# Mutations in a nanobody directed at NapD

The target is the chaperone NapD from Cereibacter.

Target sequence: MREPEAHISSAILRVRPGEEAAVVRRVMAVPGCEVAAAGEGRLVVLIETESRGATGAALTELTLLEGVHSACMVYEQVEALKTLGEKA

Starting nanobody, numbered sequentially along the chain: QVQLVESGGGLVQAGGSLRLSCAASGFSLKYALTHWYRQAPGKEREWVAAITPIKGITHYADSVKGRFTISRDNAKNTVYLQMNSLKPEDTAVYYCNVNAIDRGGLGQNYWGQGTQVTVSS

All structures and binding effects described here are computed predictions, not measurements.

## Tyr31 to Pro and Lys55 to Ser

In the starting design, the initial lead, CDR1 Tyr31 hydrogen-bonds to the target's Val35 backbone and rests on Ala36 and Leu46. CDR2 Lys55 contacts target Glu48 and forms a salt bridge with Glu50. The mutant's modelled interface is likely worse than the lead's. Pro31 only grazes Leu46, and Ser55 hydrogen-bonds to Glu48 but loses the salt bridge; either loss could matter.

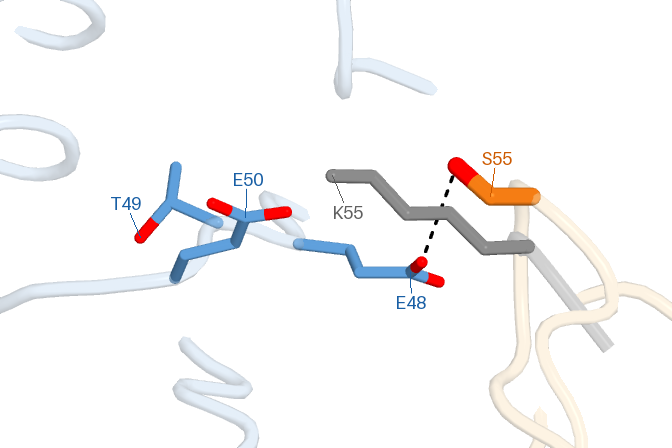
Lys55 to Ser near target Glu48 and Glu50, with the old side chain gray, the new orange and target residues blue. Here and below, any dashes link polar atoms that lie close in one sampled model; the text follows the consensus of the predictions, so the two can differ.

## Ile101 to Leu and Gly105 to Asp

In CDR3, Ile101 lies against target Ser10, Leu46 and Tyr75, while the Gly105 backbone hydrogen-bonds to Ser10. Given these mutations, binding is expected to fall far short of the current lead's. No reliable binding pose emerges, so contacts cannot explain the drop.

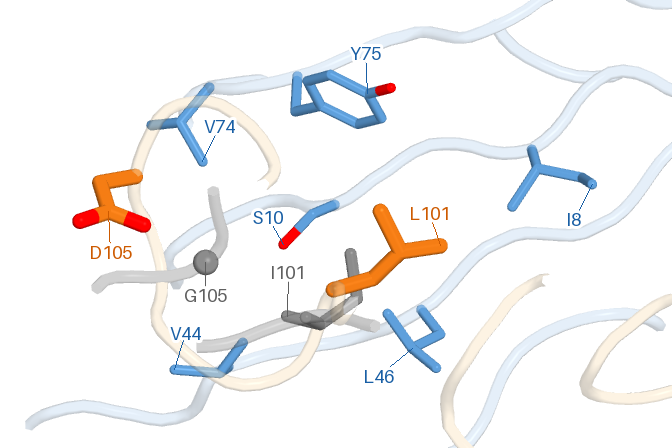
Ile101 to Leu and Gly105 to Asp near target Ser10, Leu46 and Tyr75.

## Leu33 to Glu, His35 to Met, Ala50 to Tyr and Asn99 to Thr

Binder Leu33 contacts target Ile8 and Glu79, and His35 meets target Leu84; Ala50 and Asn99 make only marginal contacts. Once all four are replaced, predicted affinity is about unchanged. Tyr50 adds packing against target Ala6, Leu81 and Leu84, perhaps offsetting repulsion between Glu33 and Glu79. The mutations are not retained.

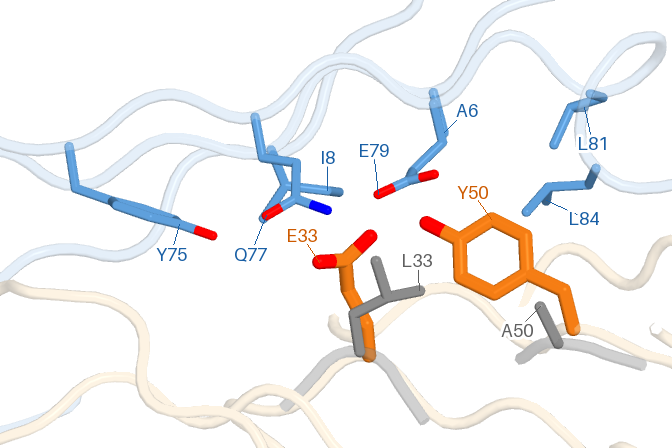
Leu33 to Glu and Ala50 to Tyr near target Ile8, Glu79 and Leu84.

## Lys30 to Tyr and Leu33 to Pro

In CDR1, Lys30 forms a salt bridge with target Glu34, and Leu33 spans target Ile8 and Glu79. The predicted interface is far worse than the current lead's. Tyr30 exchanges the charge pair for a hydrogen bond and packing, while Pro33 keeps only Ile8. Binder Ile101 also loses target Ser10, suggesting a wider disturbance.

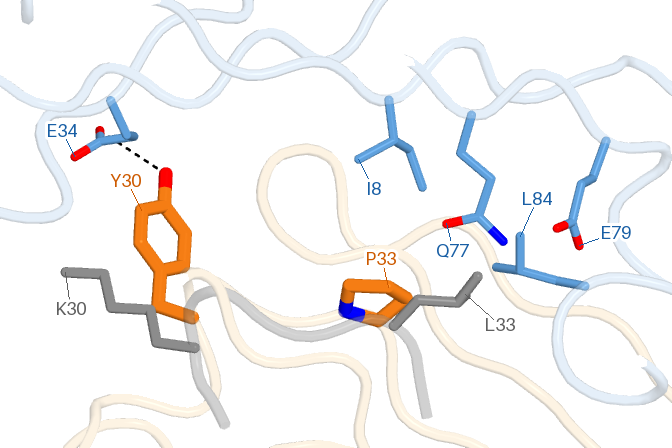
Lys30 to Tyr and Leu33 to Pro near target Ile8, Glu34 and Glu79.

## Tyr31 to Leu, Leu33 to Thr, Gly105 to Thr and Leu106 to Arg

Binder Tyr31 and Gly105 hydrogen-bond to target Val35 and Ser10, respectively; Leu33 contacts target Ile8 and Glu79, and Leu106 skims target Val74 and Tyr75. Given these mutations, binding is expected to fall short of the current lead's. Leu31 packs against target Glu34, Ala36 and Leu46, but both hydrogen bonds disappear and Thr33 loses Ile8, which plausibly outweighs that packing.

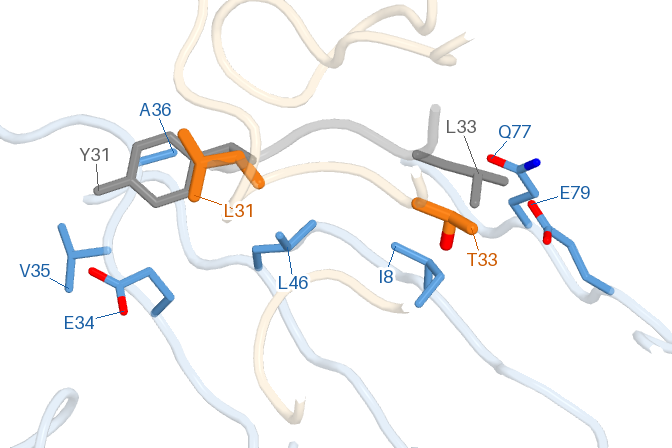
Tyr31 to Leu and Leu33 to Thr near target Ile8, Val35 and Leu46.

## Lys30 to Pro, Pro53 to Gly, Lys55 to Ser and Asn99 to Asp

The two binder lysines pair with target Glu34 and Glu50, Pro53 covers target Ile8 and Leu46, and Asn99 is peripheral. With these mutations in place, predicted affinity is lower. Both salt bridges vanish, Gly53 leaves the hydrophobic pair uncovered, and binder Tyr31 loses its contacts. Any of these could contribute.

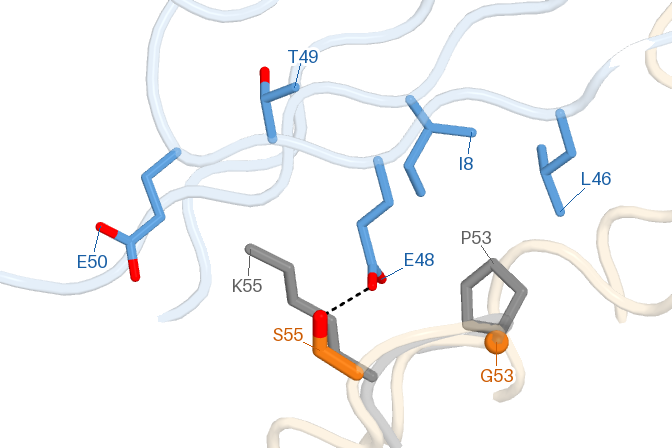
Lys55 to Ser and Pro53 to Gly near target Ile8, Leu46 and Glu48.

## Leu33 to Tyr

Binder Leu33 sits against target Ile8 and Glu79. With tyrosine here, the modelled interface is likely equal to that of the current lead, which stays in place. Tyr33 keeps Ile8 and trades Glu79 for target Ala6 and Leu81, apparently an even exchange.

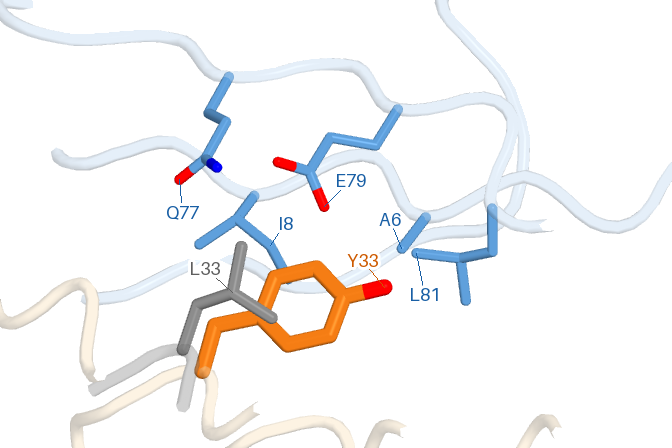
Leu33 to Tyr near target Ala6, Ile8, Glu79 and Leu81.

## Lys55 to Phe

Binder Lys55 pairs with target Glu50 and holds Glu48 through packing and a backbone hydrogen bond. Given phenylalanine, the mutant is expected to surpass the current lead in binding. Phe55 preserves both Glu48 contacts and adds target Gly32. Glycine leaves its backbone accessible to a flat ring, and this packing seems worth more than the salt bridge. The mutant becomes the current lead.

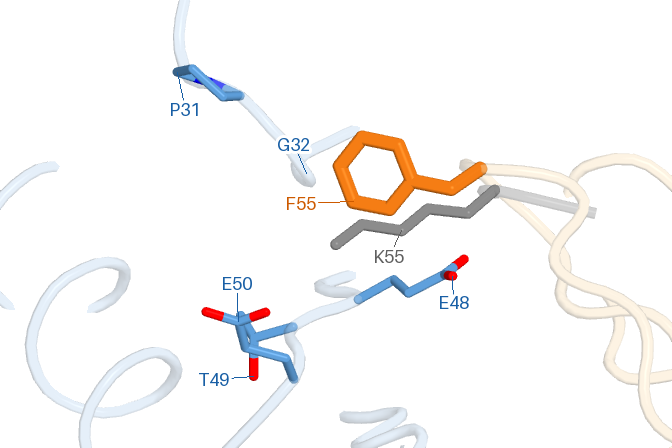
Lys55 to Phe near target Gly32, Glu48 and Glu50.

## Thr52 to Ser and Arg103 to Gly

CDR2 Thr52 both hydrogen-bonds to and packs against target Glu48, while CDR3 Arg103 brushes target Val44. Once both mutations are present, predicted affinity is much lower. Ser52 keeps the bond but loses the packing. That modest change hardly explains the drop; the added glycine might also loosen CDR3.

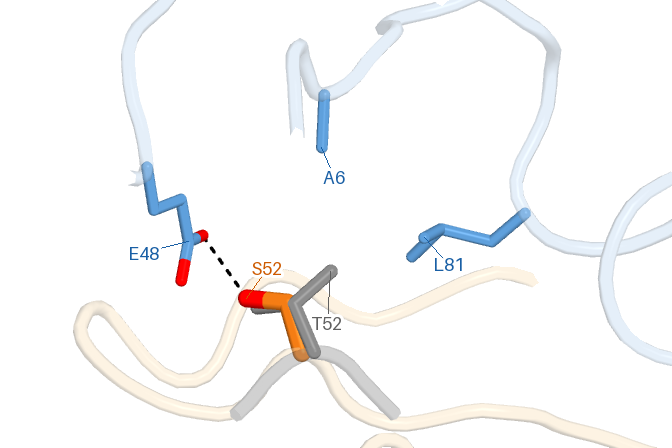
Thr52 to Ser near target Ala6, Glu48 and Leu81.

## Phe55 to Tyr, Gly104 to Ala, Gly105 to Pro and Leu106 to Val

Binder Phe55 covers target Gly32 and Glu48, and Gly105, between two lightly engaged neighbors, bonds to target Ser10. The mutant's computed interface is far worse than the current lead's. Tyr55 adds a hydrogen bond to the Gly32 backbone and Val106 meets target Tyr75, but binder Pro105 and Ile101 both lose Ser10. Replacing the glycines may prevent the turn CDR3 needs.

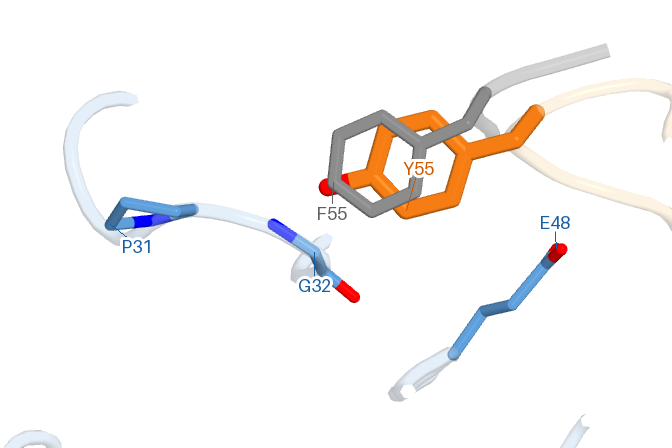
Phe55 to Tyr near target Pro31, Gly32 and Glu48.

## Ile54 to His, Phe55 to Tyr, Ile57 to Tyr and Gly105 to Tyr

Binder Ile54 nestles among target Gly32, Cys33, Glu34, Leu46 and Glu48, with binder Phe55 alongside and Ile57 at the margin; Gly105 bonds to target Ser10. Given these mutations, binding is expected to fall far below the current lead's. His54 and Tyr55 gain hydrogen bonds, but His54 loses Cys33 and Leu46, and Tyr105 loses the Ser10 bond. The new polar contacts seemingly cannot compensate.

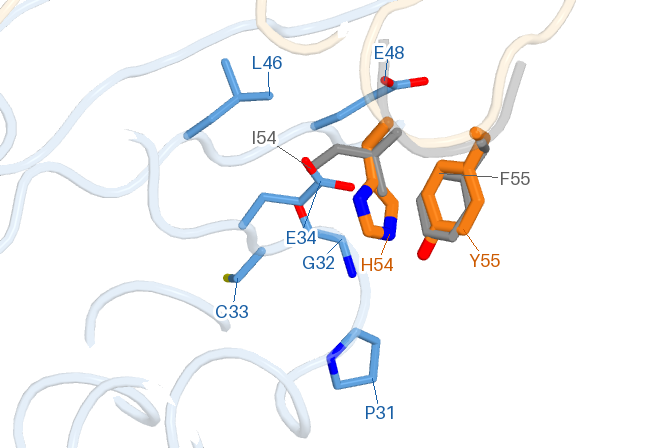
Ile54 to His and Phe55 to Tyr near target Gly32, Glu34 and Leu46.

## Ile54 to Thr

Binder Ile54 reaches target Cys33 and Leu46 within that same patch. Once threonine replaces it, predicted affinity is lower. Thr54 retains the backbone bond to target Glu48 but loses both hydrophobic partners, suggesting that nonpolar bulk matters here.

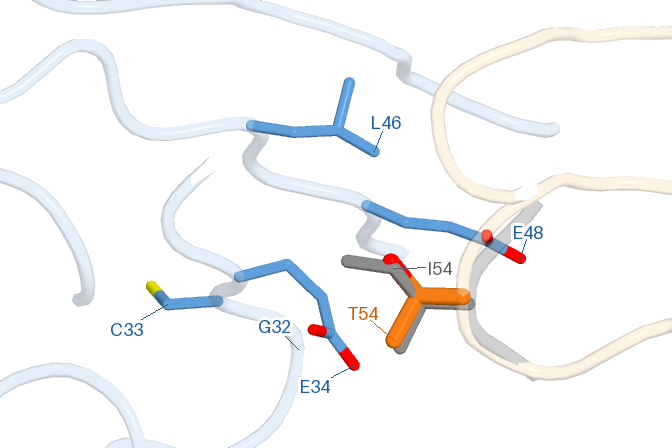
Ile54 to Thr near target Cys33, Leu46 and Glu48.

## Lys30 to Met, Ile54 to Glu, Ile57 to Tyr and Arg103 to Ser

Binder Ile54 packs between target Glu34 and Glu48, whereas the other three residues only skim the target in the current lead. The mutant's predicted interface is far worse. Its placement is too uncertain to assign contacts, though a carboxylate between two target glutamates is a plausible liability.

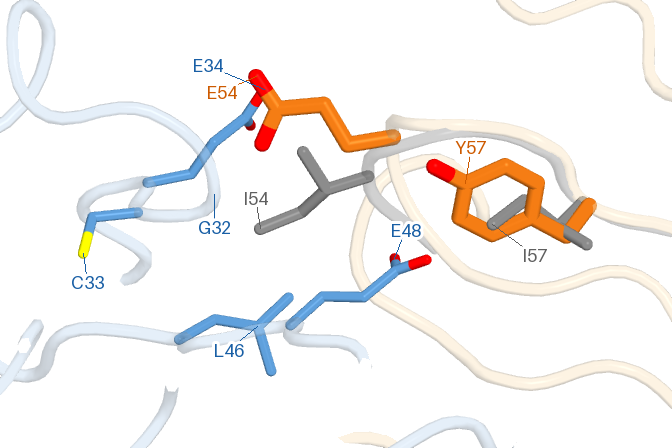
Ile54 to Glu and Ile57 to Tyr, overlaid on the earlier pose, near target Glu34 and Glu48.

## Tyr31 to Leu, His59 to Tyr, Asn99 to Leu and Ala100 to Tyr

Binder Tyr31 engages target Val35, Ala36 and Leu46, and His59 meets target Pro4 and Leu81. In CDR3, Asn99 grazes target Gln77 and Ala100 has no stable partner. Given these mutations, binding is expected to surpass the current lead's.

Leu31 trades the Val35 hydrogen bond for packing on target Glu34, Tyr59 rests on target Leu81 and Leu84, and Leu99 on target Tyr75 and Gln77; Tyr100 remains unengaged. Broader packing may explain the gain, although no single mutation can be credited. All four are carried forward.

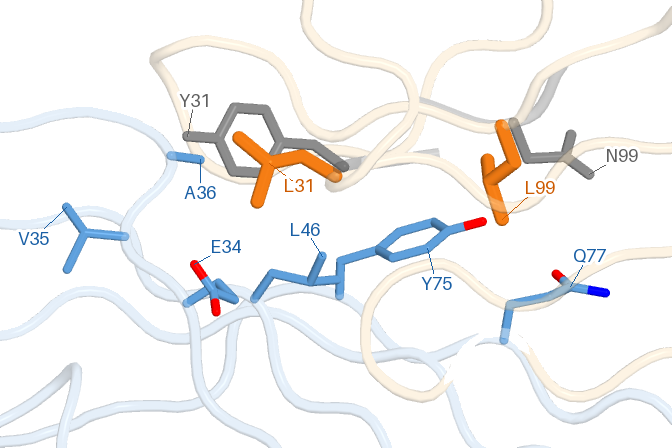
Tyr31 to Leu and Asn99 to Leu near target Glu34, Leu46, Tyr75 and Gln77.

## Ile101 to Pro and Gly107 to Lys

Binder Ile101 contacts target Ser10, Leu46 and Tyr75, which binder Gly107 just reaches. The mutant's modelled interface is likely better than the current lead's. Pro101 keeps all three partners, and Lys107 lies along Tyr75 and hydrogen-bonds to target Gln77. The added contacts, a stiffer loop or both may be responsible. Both mutations join the lead.

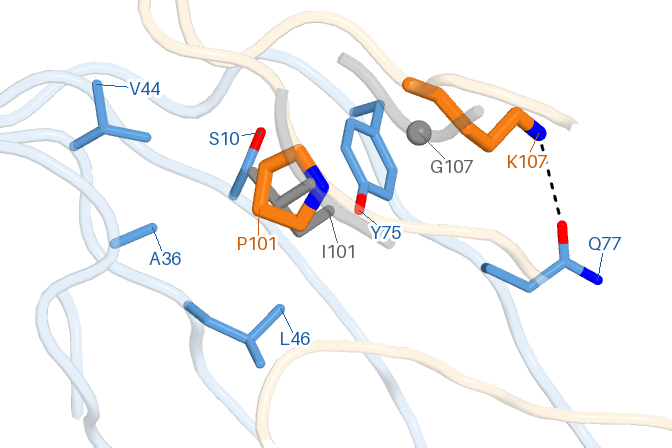
Ile101 to Pro and Gly107 to Lys near target Ser10, Tyr75 and Gln77.

## Asp102 to Phe

Binder Asp102 makes only glancing contact with target Val44. Once phenylalanine takes its place, predicted affinity is much lower. Phe102 reaches target Ala36, but binder Pro101 and Gly105 both release target Ser10. The bulky ring probably displaces CDR3, so even a residue with little direct contact can matter.

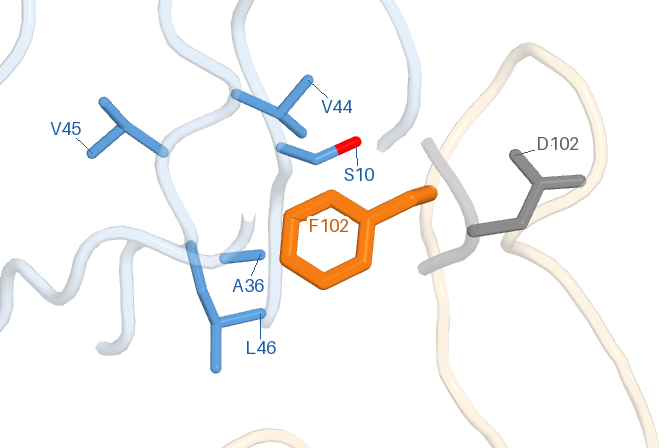
Asp102 to Phe near target Ser10, Ala36 and Val44, with the old binder overlaid on the new pose.

## Asp102 to Lys and Gly104 to Val

Both binder residues brush target Val44, and Gly104 also skims target Ile12 and Val74. Given these mutations, binding is expected to fall far short of the current lead's. No dependable complex emerges, so disruption of CDR3 by charge reversal or crowding remains conjecture.

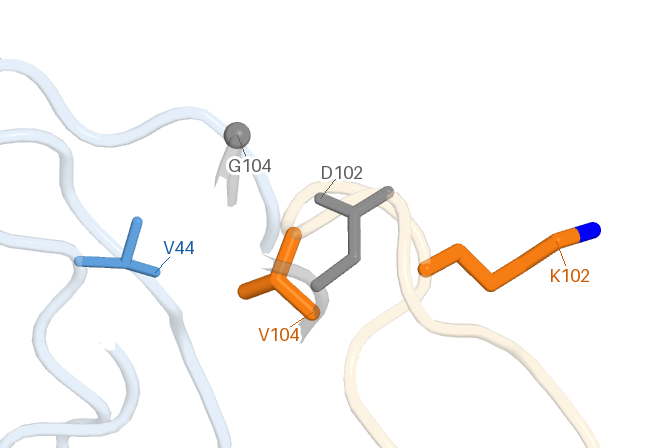
Asp102 to Lys and Gly104 to Val near target Val44.

## Leu31 to Asp and Tyr59 to Ser

Binder Leu31 covers target Glu34, Ala36 and Leu46. In the current lead, Tyr59 hydrogen-bonds to the backbone of target Pro4 and Ala6 and packs against Pro4, Leu81 and Leu84. With both replaced, predicted affinity is much lower. The pose is unresolved, but Asp31 might repel Glu34, and serine is probably too short to replace tyrosine's contacts.

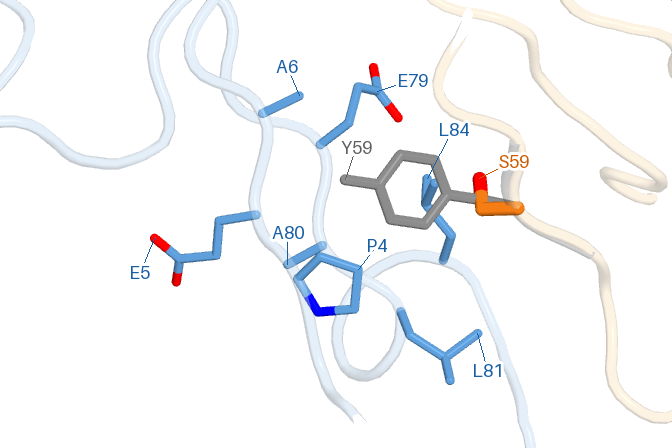
Tyr59 to Ser, overlaid on the earlier pose, near target Pro4, Ala6 and Leu81.

## The resulting design and the target's preferences

The best design carries Tyr31 to Leu, Lys55 to Phe, His59 to Tyr, Asn99 to Leu, Ala100 to Tyr, Ile101 to Pro and Gly107 to Lys. It is predicted to bind far better than the starting nanobody, with a confidently modelled interface.

Final sequence: QVQLVESGGGLVQAGGSLRLSCAASGFSLKLALTHWYRQAPGKEREWVAAITPIFGITYYADSVKGRFTISRDNAKNTVYLQMNSLKPEDTAVYYCNVLYPDRGGLKQNYWGQGTQVTVSS

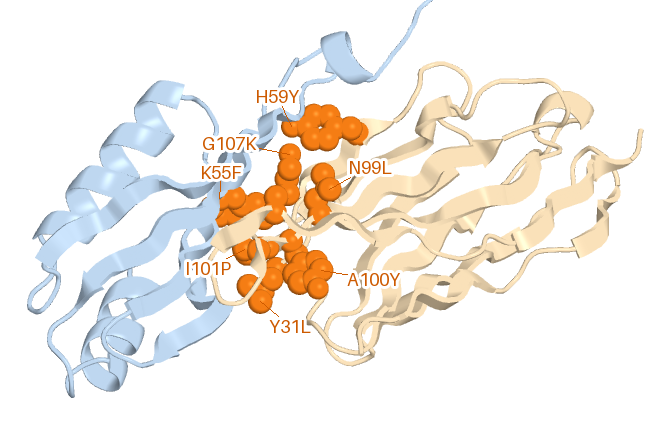
The whole final complex, with the target pale blue, the binder pale orange and side chains differing from the start as orange spheres.

The predictions favor nonpolar packing around target Leu46, supplied by binder Leu31, Pro53, Ile54 and Pro101. In CDR2, they favor keeping Thr52 and the backbone of positions 54 and 55 hydrogen-bonded to target Glu48, with an aromatic ring at 55 against target Gly32. Binder position 33 accepts leucine or tyrosine. Within groups of mutations, tyrosine at 59 suits target Leu81 and Leu84, while leucine at 99 and lysine at 107 suit the surface around target Tyr75 and Gln77.

They also favor preserving binder Asp102, Gly104 and Gly105, which appear to shape CDR3 for its backbone bond to target Ser10; every mutant altering them fares worse. They disfavor a polar residue at binder position 54 and, less certainly, an acidic one at 31 beside target Glu34. On this surface, a new hydrogen bond does not appear to repay lost hydrophobic packing or a displaced CDR3.